Designing an antibody Fv against an ABM domain-containing protein

Target, the ABM domain-containing protein: MTISVIANIKAKSDQKETLEALLKSVIEPTLQEEGCLKYELYISENDSSRYFFLEEWRSREDLNIHLASDYIQSLFGNIQSLIESSDIVEIKKI

Starting Fv, numbered sequentially along its heavy (H:) and light (L:) chains: VH: QVQLQQPGAELVKPGASVKLSCKASGYTSKYTGIHWVKQRPGRGLEWIGRIDLGNGGTAYNEKFKSKATLTVDKPSSTAYMALSSLTSADSAVYYCARLLVLGGTLTFYWGQGTTLTVSS VL: QAVVTQESALTTSPGETVTLTCRSSTGAVTDNNVANWVQEKPDHLFTGLIGGMNKRAPGVPARFSGSLIGDKAALTITGGQTEDEAIYFCALFYDFFWVFGGGTKLTVL

Computed backbone of the complex, before any changes:
């Protein structure tokens, strides 16, 4: 069963450009993972410092492989000082 | 493909410091992580920490935070682990390893290890 | 600090099925621990067998499988062979760090 994820990431007011560059940098390697079905980055039309990843993963195991990868672990470490908040949720179509 | 090169052995005296190297060759990126693992006979493997080759960002096992310091030389794609205040308990084989997503799975790819002997 | 515990030694015979286990001191092992299994053969020859709990690395024989059994990660060797005599380590991921077990010495007689 596929796993759908929304990640909601809010930049600190002076860190938007640095955060955006880091978030963009993981798109291509993520798309190369066999288990990645969708990985898209969006910016809020109502808040230019707020970013969303829309993701779909082939399985729970594939999502967990992604989260444990060195490049995602590096991203998590590098963005902590740049973000005001983050909220990562799994979702289901109803 | 990707290779991790480590010196075979180091001999040091108690109380000294040593700096162990791990040179990555083949494909690397700014996101390439180098993991360090300690192996003593009969004690299994102990994860020491990880360092990013591109930005020097680190994560440590808390047990090793006062013993080990991870650094990188970006131009040579070489990671270093400095071990301080050496005692006989630090005598071990130290591996560097790369964690890769390949063939749909996530696994470690290991260097050959450096045998560190701390002896008077 | 998490501790990962494995059987210290197990003995099997060619053709038999054997299961090695991997326990976490923090509670039940789950898919979030991204269990990895590594084989060590003589002269410090390390080979990754299983990652992501249950996915074989490229080139690893089908007789090796990973799973969850109860509260533990497990490595099952179905129809073990004499060349499977080795030390087997598991590693569990805890959000941003890894913990290895003490290893299981598997003897094939």

All structures and binding effects described here are computed predictions, not measurements.

1. H:Tyr31, in CDR-H1, hydrogen-bonds to target Ser25 and rests against it and Tyr71. Is the Fv predicted to bind worse after mutating H:tyrosine 31 to glutamine? Result: Yes, worse. No reliable pose emerges; the ring's contacts are probably lost without compensation.

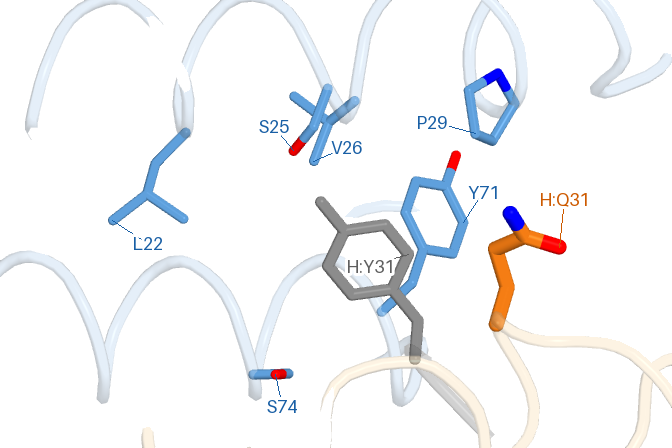
H:tyrosine 31 to glutamine near target Ser25 and Tyr71, with the old side chain gray, the new one orange and target residues blue. Only one of the repeated predictions is pictured each time, with dashes for its possible hydrogen bonds; the text goes by what most predictions agree on, which may be fewer bonds.

2. The backbone of H:Gly33 hydrogen-bonds to target Asp70, while L:Asn32 grazes Asn64. Do H:glycine 33 to lysine and L:asparagine 32 to serine weaken predicted binding? Result: Yes, greatly. The pose is uncertain. Lysine could complement Asp70's charge but may lack room, though either mutation could be responsible.

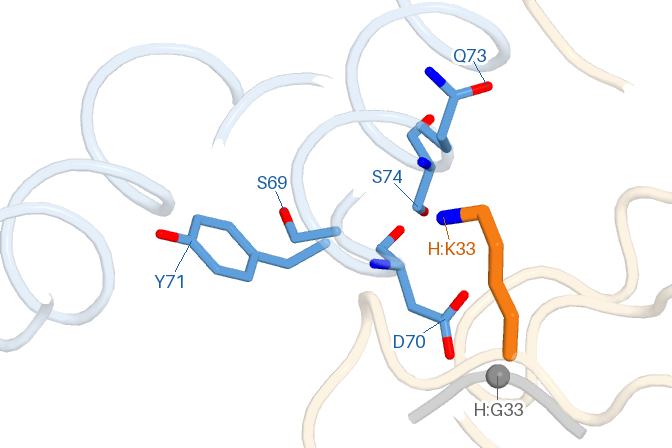
H:glycine 33 to lysine, overlaid on the earlier pose near target Asp70 and Ser74.

3. H:His35 also hydrogen-bonds to target Asp70. Is H:histidine 35 to valine expected to enhance or reduce affinity? Result: Expected to reduce it sharply. The variant cannot be placed with confidence. Valine's side chain donates no hydrogen bond, which likely deprives the carboxylate of a partner.

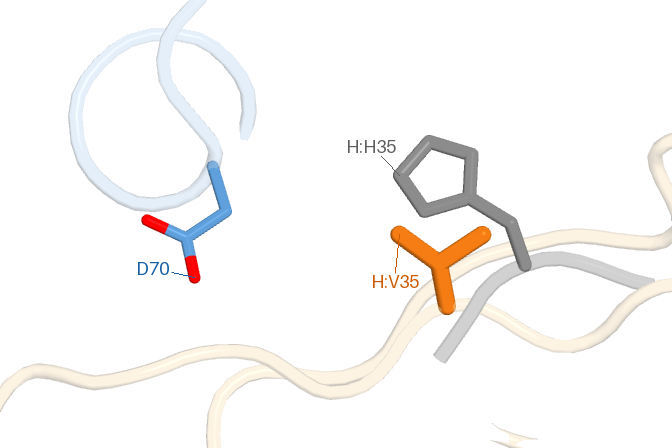
H:histidine 35 to valine beside target Asp70.

4. L:Asn54, in CDR-L2, only brushes target Glu61. Is the L:asparagine 54 to serine variant modelled as tighter or looser than the running best? Result: Tighter, and it becomes the running best. Serine hydrogen-bonds to Glu61, perhaps because its short side chain places a donor where the helix's carboxylate can reach it.

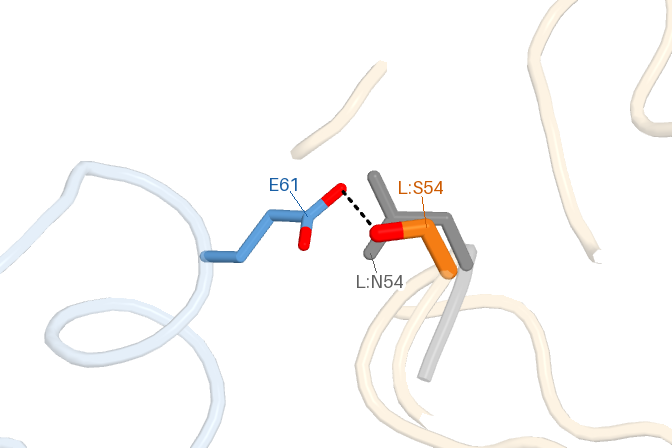
L:asparagine 54 to serine beside target Glu61.

5. H:Asp52 hydrogen-bonds to target Ser74, and H:Leu99 lightly touches Ala68 and Asp70. With H:aspartate 52 to glycine and H:leucine 99 to isoleucine, is predicted binding increased, decreased or unchanged? Result: Decreased. H:Gly52 makes no lasting contact, while the H:Ile99 backbone bonds to Asp70 and L:Lys55 settles against Glu61. Losing the Ser74 bond may outweigh these gains.

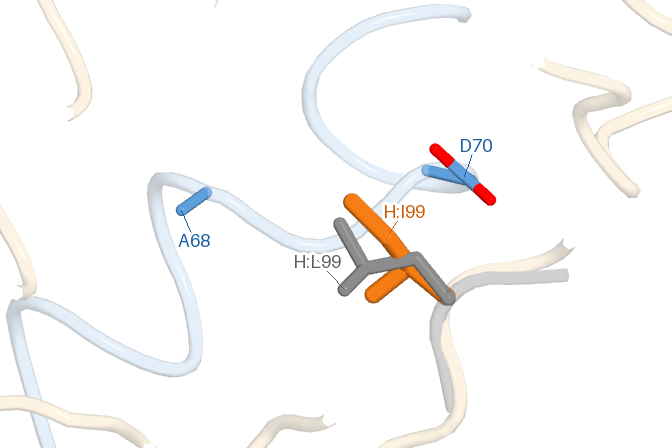
H:leucine 99 to isoleucine near target Ala68 and Asp70.

6. H:Tyr31 contacts target Ser25 and Tyr71, and L:Phe93, in CDR-L3, lies against Ala68 and Gln73. Is the Fv predicted to bind worse after H:tyrosine 31 to isoleucine and L:phenylalanine 93 to leucine? Result: Yes, far worse. There is no dependable pose. Smaller aliphatic groups may fail to cover what the rings did, but their effects cannot be separated.

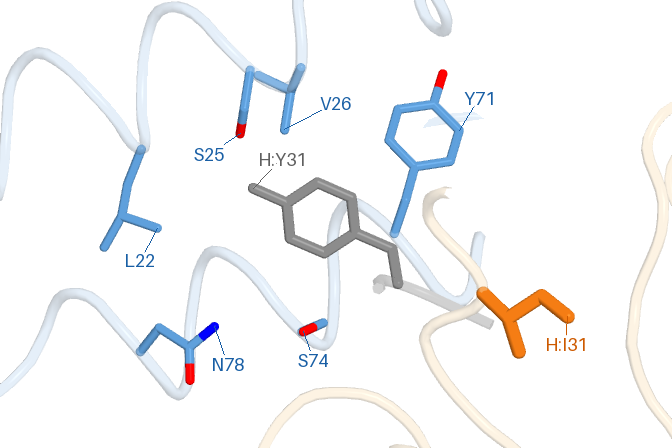
H:tyrosine 31 to isoleucine, overlaid on the earlier pose near target Ser25 and Tyr71.

7. H:Leu106, in CDR-H3, nestles against target Ile65 and Ala68. Does H:leucine 106 to methionine weaken predicted binding? Result: Yes, severely. The pose becomes unreliable. Both residues are hydrophobic, so this helical patch probably favors leucine's compact, branched shape.

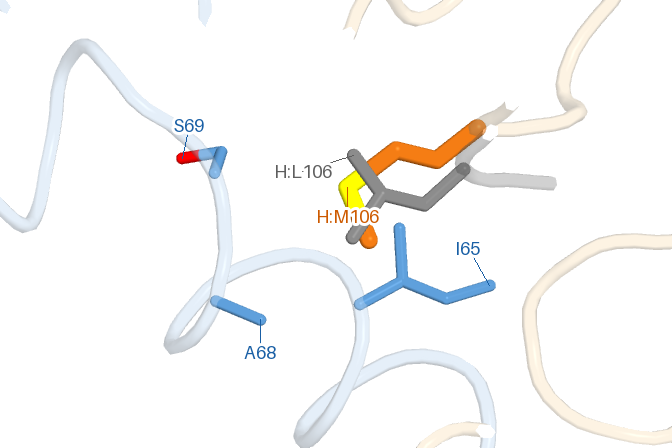
H:leucine 106 to methionine near target Ile65 and Ala68.

8. L:Met53 skims target Glu61. L:Lys55 forms a salt bridge with Asp62, leans on Ile65 and lies near the like-charged Arg58. Are L:methionine 53 to asparagine and L:lysine 55 to glycine expected to enhance or reduce affinity? Result: Expected to reduce it greatly. No trustworthy pose is found. Removing the positive charge facing Asp62 is a plausible cause, though neither mutation is tested alone.

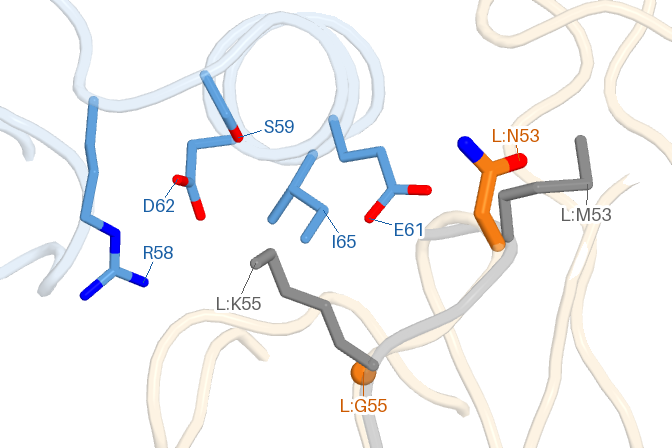
L:lysine 55 to glycine and L:methionine 53 to asparagine, overlaid on the earlier pose near target Glu61, Asp62 and Ile65.

9. H:Leu106 still sits on target Ile65 and Ala68. Is the H:leucine 106 to phenylalanine variant modelled as tighter or looser? Result: Much looser. Its placement is uncertain. A rigid ring fares poorly just as flexible methionine does, suggesting that fit matters more here than hydrophobicity alone.

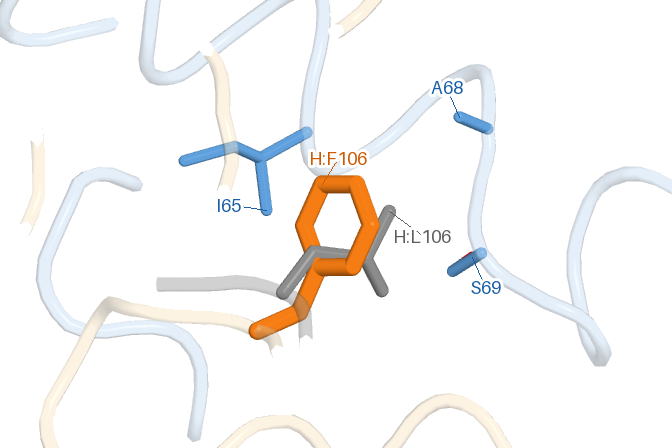
H:leucine 106 to phenylalanine, overlaid on the earlier pose near target Ile65 and Ala68.

10. H:Tyr31 retains its contacts with target Ser25 and Tyr71, while H:Gly57, in CDR-H2, has no regular partner. With H:tyrosine 31 to glycine and H:glycine 57 to phenylalanine, is predicted binding increased, decreased or unchanged? Result: Increased, and both mutations join the running best. H:Gly31 only grazes Asp70 and Tyr71, but H:Phe57 covers Ser74 and Gly77. H:Arg50 now presses against Asp70 and bonds to its backbone. Gly77 leaves flat helix surface open to a ring, which may repay the lost tyrosine, although the credit belongs to the pair.

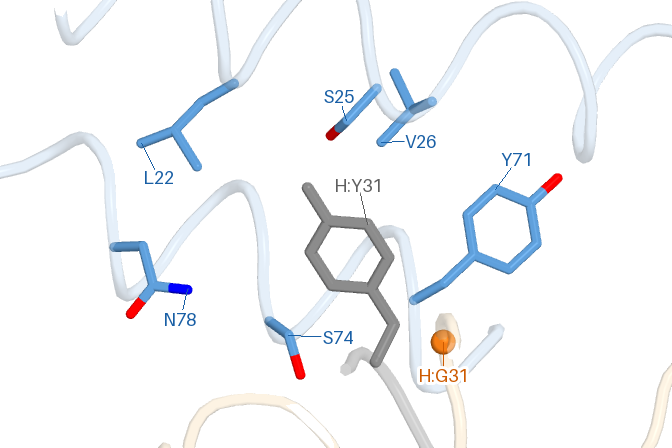
H:tyrosine 31 to glycine near target Ser25 and Tyr71.

11. H:Val101 touches target Glu33 and Ile65, and L:Lys55 pairs with Asp62 beside Ile65 and Arg58. Is the Fv predicted to bind worse after H:valine 101 to isoleucine and L:lysine 55 to arginine? Result: No, better, and both are carried forward. H:Ile101 keeps the same partners. L:Arg55 gives up Ile65 and stays near Arg58, but bridges to both Glu61 and Asp62 and hydrogen-bonds to Ser59; H:Arg50 loses its packing against Asp70. The broad guanidinium group plausibly suits the adjacent acids, though isoleucine may also contribute.

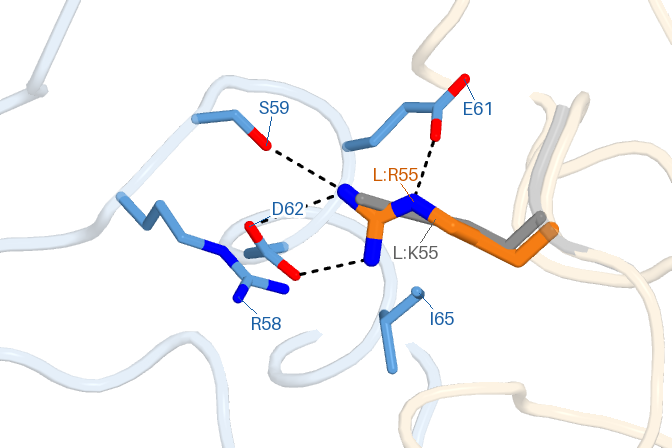
L:lysine 55 to arginine among target Arg58, Ser59, Glu61 and Asp62.

12. H:Ser29 has no steady hold on the target, and L:Asn32 now hydrogen-bonds to target Asn64. Do H:serine 29 to leucine and L:asparagine 32 to arginine weaken predicted binding? Result: No, it looks about the same, and neither is kept. H:Leu29 finds no partner, and L:Arg32 merely brushes Asn64. L:Asp31 no longer lies near the like-charged Glu61, possibly offsetting the lost bond.

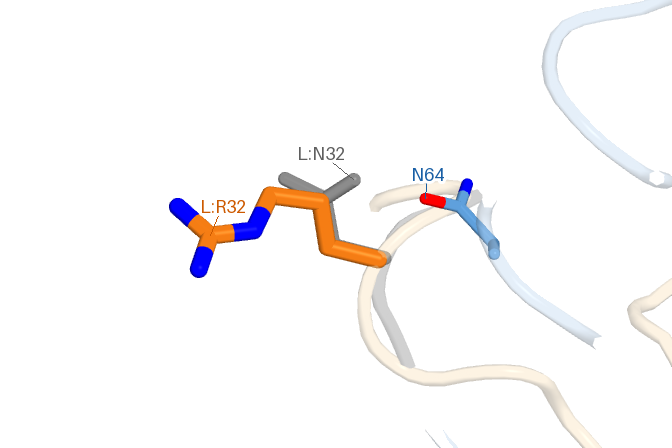
L:asparagine 32 to arginine beside target Asn64.

13. L:Asn32, in CDR-L1, retains its bond to target Asn64. Is L:asparagine 32 to arginine alone expected to enhance or reduce affinity? Result: Expected to do neither, so the running best stands. Arginine again only grazes Asn64, this time without the change at L:Asp31, suggesting that the hydrogen bond is simply dispensable.

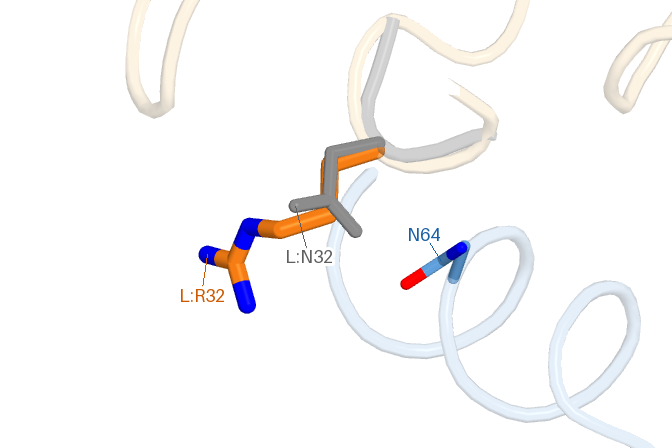
The single mutation L:asparagine 32 to arginine, with target Asn64.

14. L:Ser54 hydrogen-bonds to target Glu61. Is the L:serine 54 to tyrosine variant modelled as tighter or looser? Result: Neither, and serine stays. Tyrosine and L:Arg55 both lie against Glu61, and L:Asp31 is no longer close to that acid, but L:Arg55 loses its bond to Ser59. Packing and reduced repulsion may balance the lost hydrogen bonds.

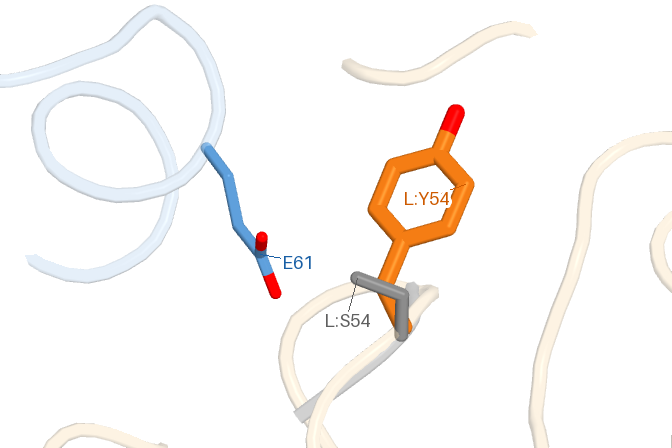
L:serine 54 to tyrosine beside target Glu61.

15. H:Thr32 makes no consistent target contact, while L:Asn32 bonds to target Asn64. With H:threonine 32 to serine and L:asparagine 32 to arginine, is predicted binding increased, decreased or unchanged? Result: Essentially unchanged, and neither is kept. H:Ser32 skims Asp70 and L:Arg32 skims Asn64. L:Asp31 gains a bond to Asn64 and is no longer near Glu61, but these shifts apparently count for little overall.

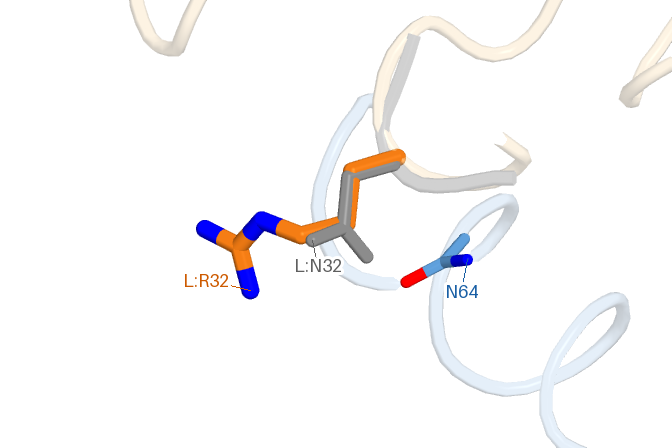
L:asparagine 32 to arginine, shown with target Asn64.

16. H:Gly31 lightly touches target Tyr71 and Ser74, and the H:Gly33 backbone bonds to Asp70. Is the Fv predicted to bind worse after H:glycine 31 to phenylalanine and H:glycine 33 to aspartate? Result: Yes, far worse. H:Phe31 rests on Tyr71 and Ser74, while H:Asp52 loses its packing against Ser74. H:Asp33 bonds to Ser74 but presses against Asp70 without the former backbone bond. Repulsion and crowding are likely causes; crowding would also fit the lysine variant, though neither mutation at H:33 is isolated.

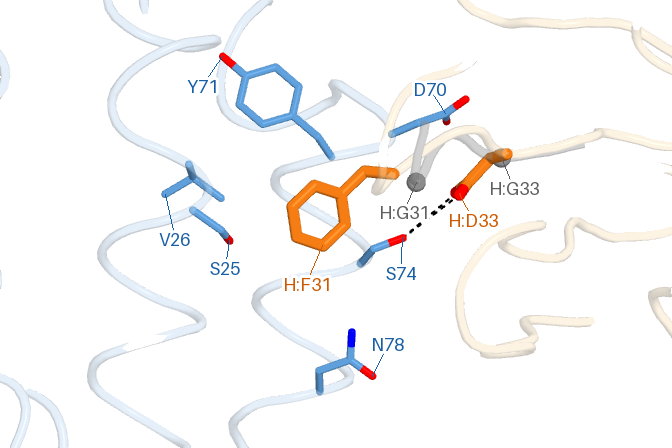
H:glycine 31 to phenylalanine and H:glycine 33 to aspartate near target Asp70, Tyr71 and Ser74.

The best design overall is variant 11, carrying H:Gly31, H:Phe57, H:Ile101, L:Ser54 and L:Arg55. It has a confidently modelled interface and is predicted to bind far better than the start.

Final sequence: VH: QVQLQQPGAELVKPGASVKLSCKASGYTSKGTGIHWVKQRPGRGLEWIGRIDLGNGFTAYNEKFKSKATLTVDKPSSTAYMALSSLTSADSAVYYCARLLILGGTLTFYWGQGTTLTVSS VL: QAVVTQESALTTSPGETVTLTCRSSTGAVTDNNVANWVQEKPDHLFTGLIGGMSRRAPGVPARFSGSLIGDKAALTITGGQTEDEAIYFCALFYDFFWVFGGGTKLTVL

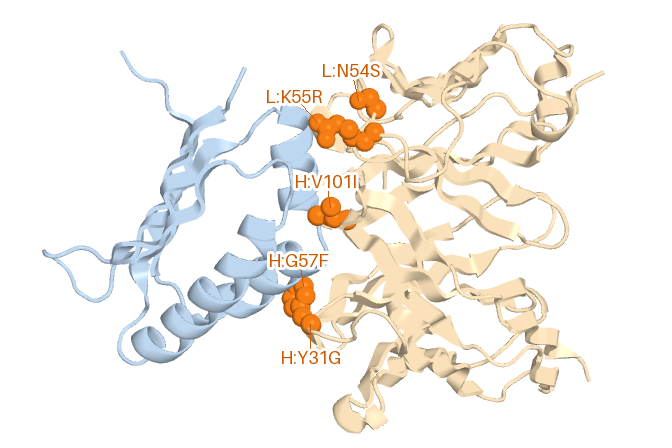
The final complex, with the target pale blue, the binder pale orange and side chains that differ from the start as orange spheres.

The predictions favor a binder that follows the target's helical surface from Arg60 to Asn78. Target Asp70 wants hydrogen-bond donors, supplied by H:His35 and the backbone of H:Gly33. The hydrophobic patch at Ile65 and Ala68 prefers leucine at H:106, with H:Ile101, L:Val34 and L:Phe93 alongside. The acidic Glu61 and Asp62 suit arginine at L:55, with serine or tyrosine at L:54. Farther along, the favored design has polar H:Arg50 and H:Asp52 bonding to Ser74, H:Asn55 bonding to Asn78, and an aromatic H:Phe57 over Gly77, introduced together with glycine at H:31.

The predictions argue against valine at H:35, methionine or phenylalanine at H:106, and glutamine in place of H:Tyr31. On the weaker evidence of paired mutations, they also discourage charged side chains at H:33 and stripping H:52 or L:55 to glycine. L:32 tolerates arginine but gains nothing from it.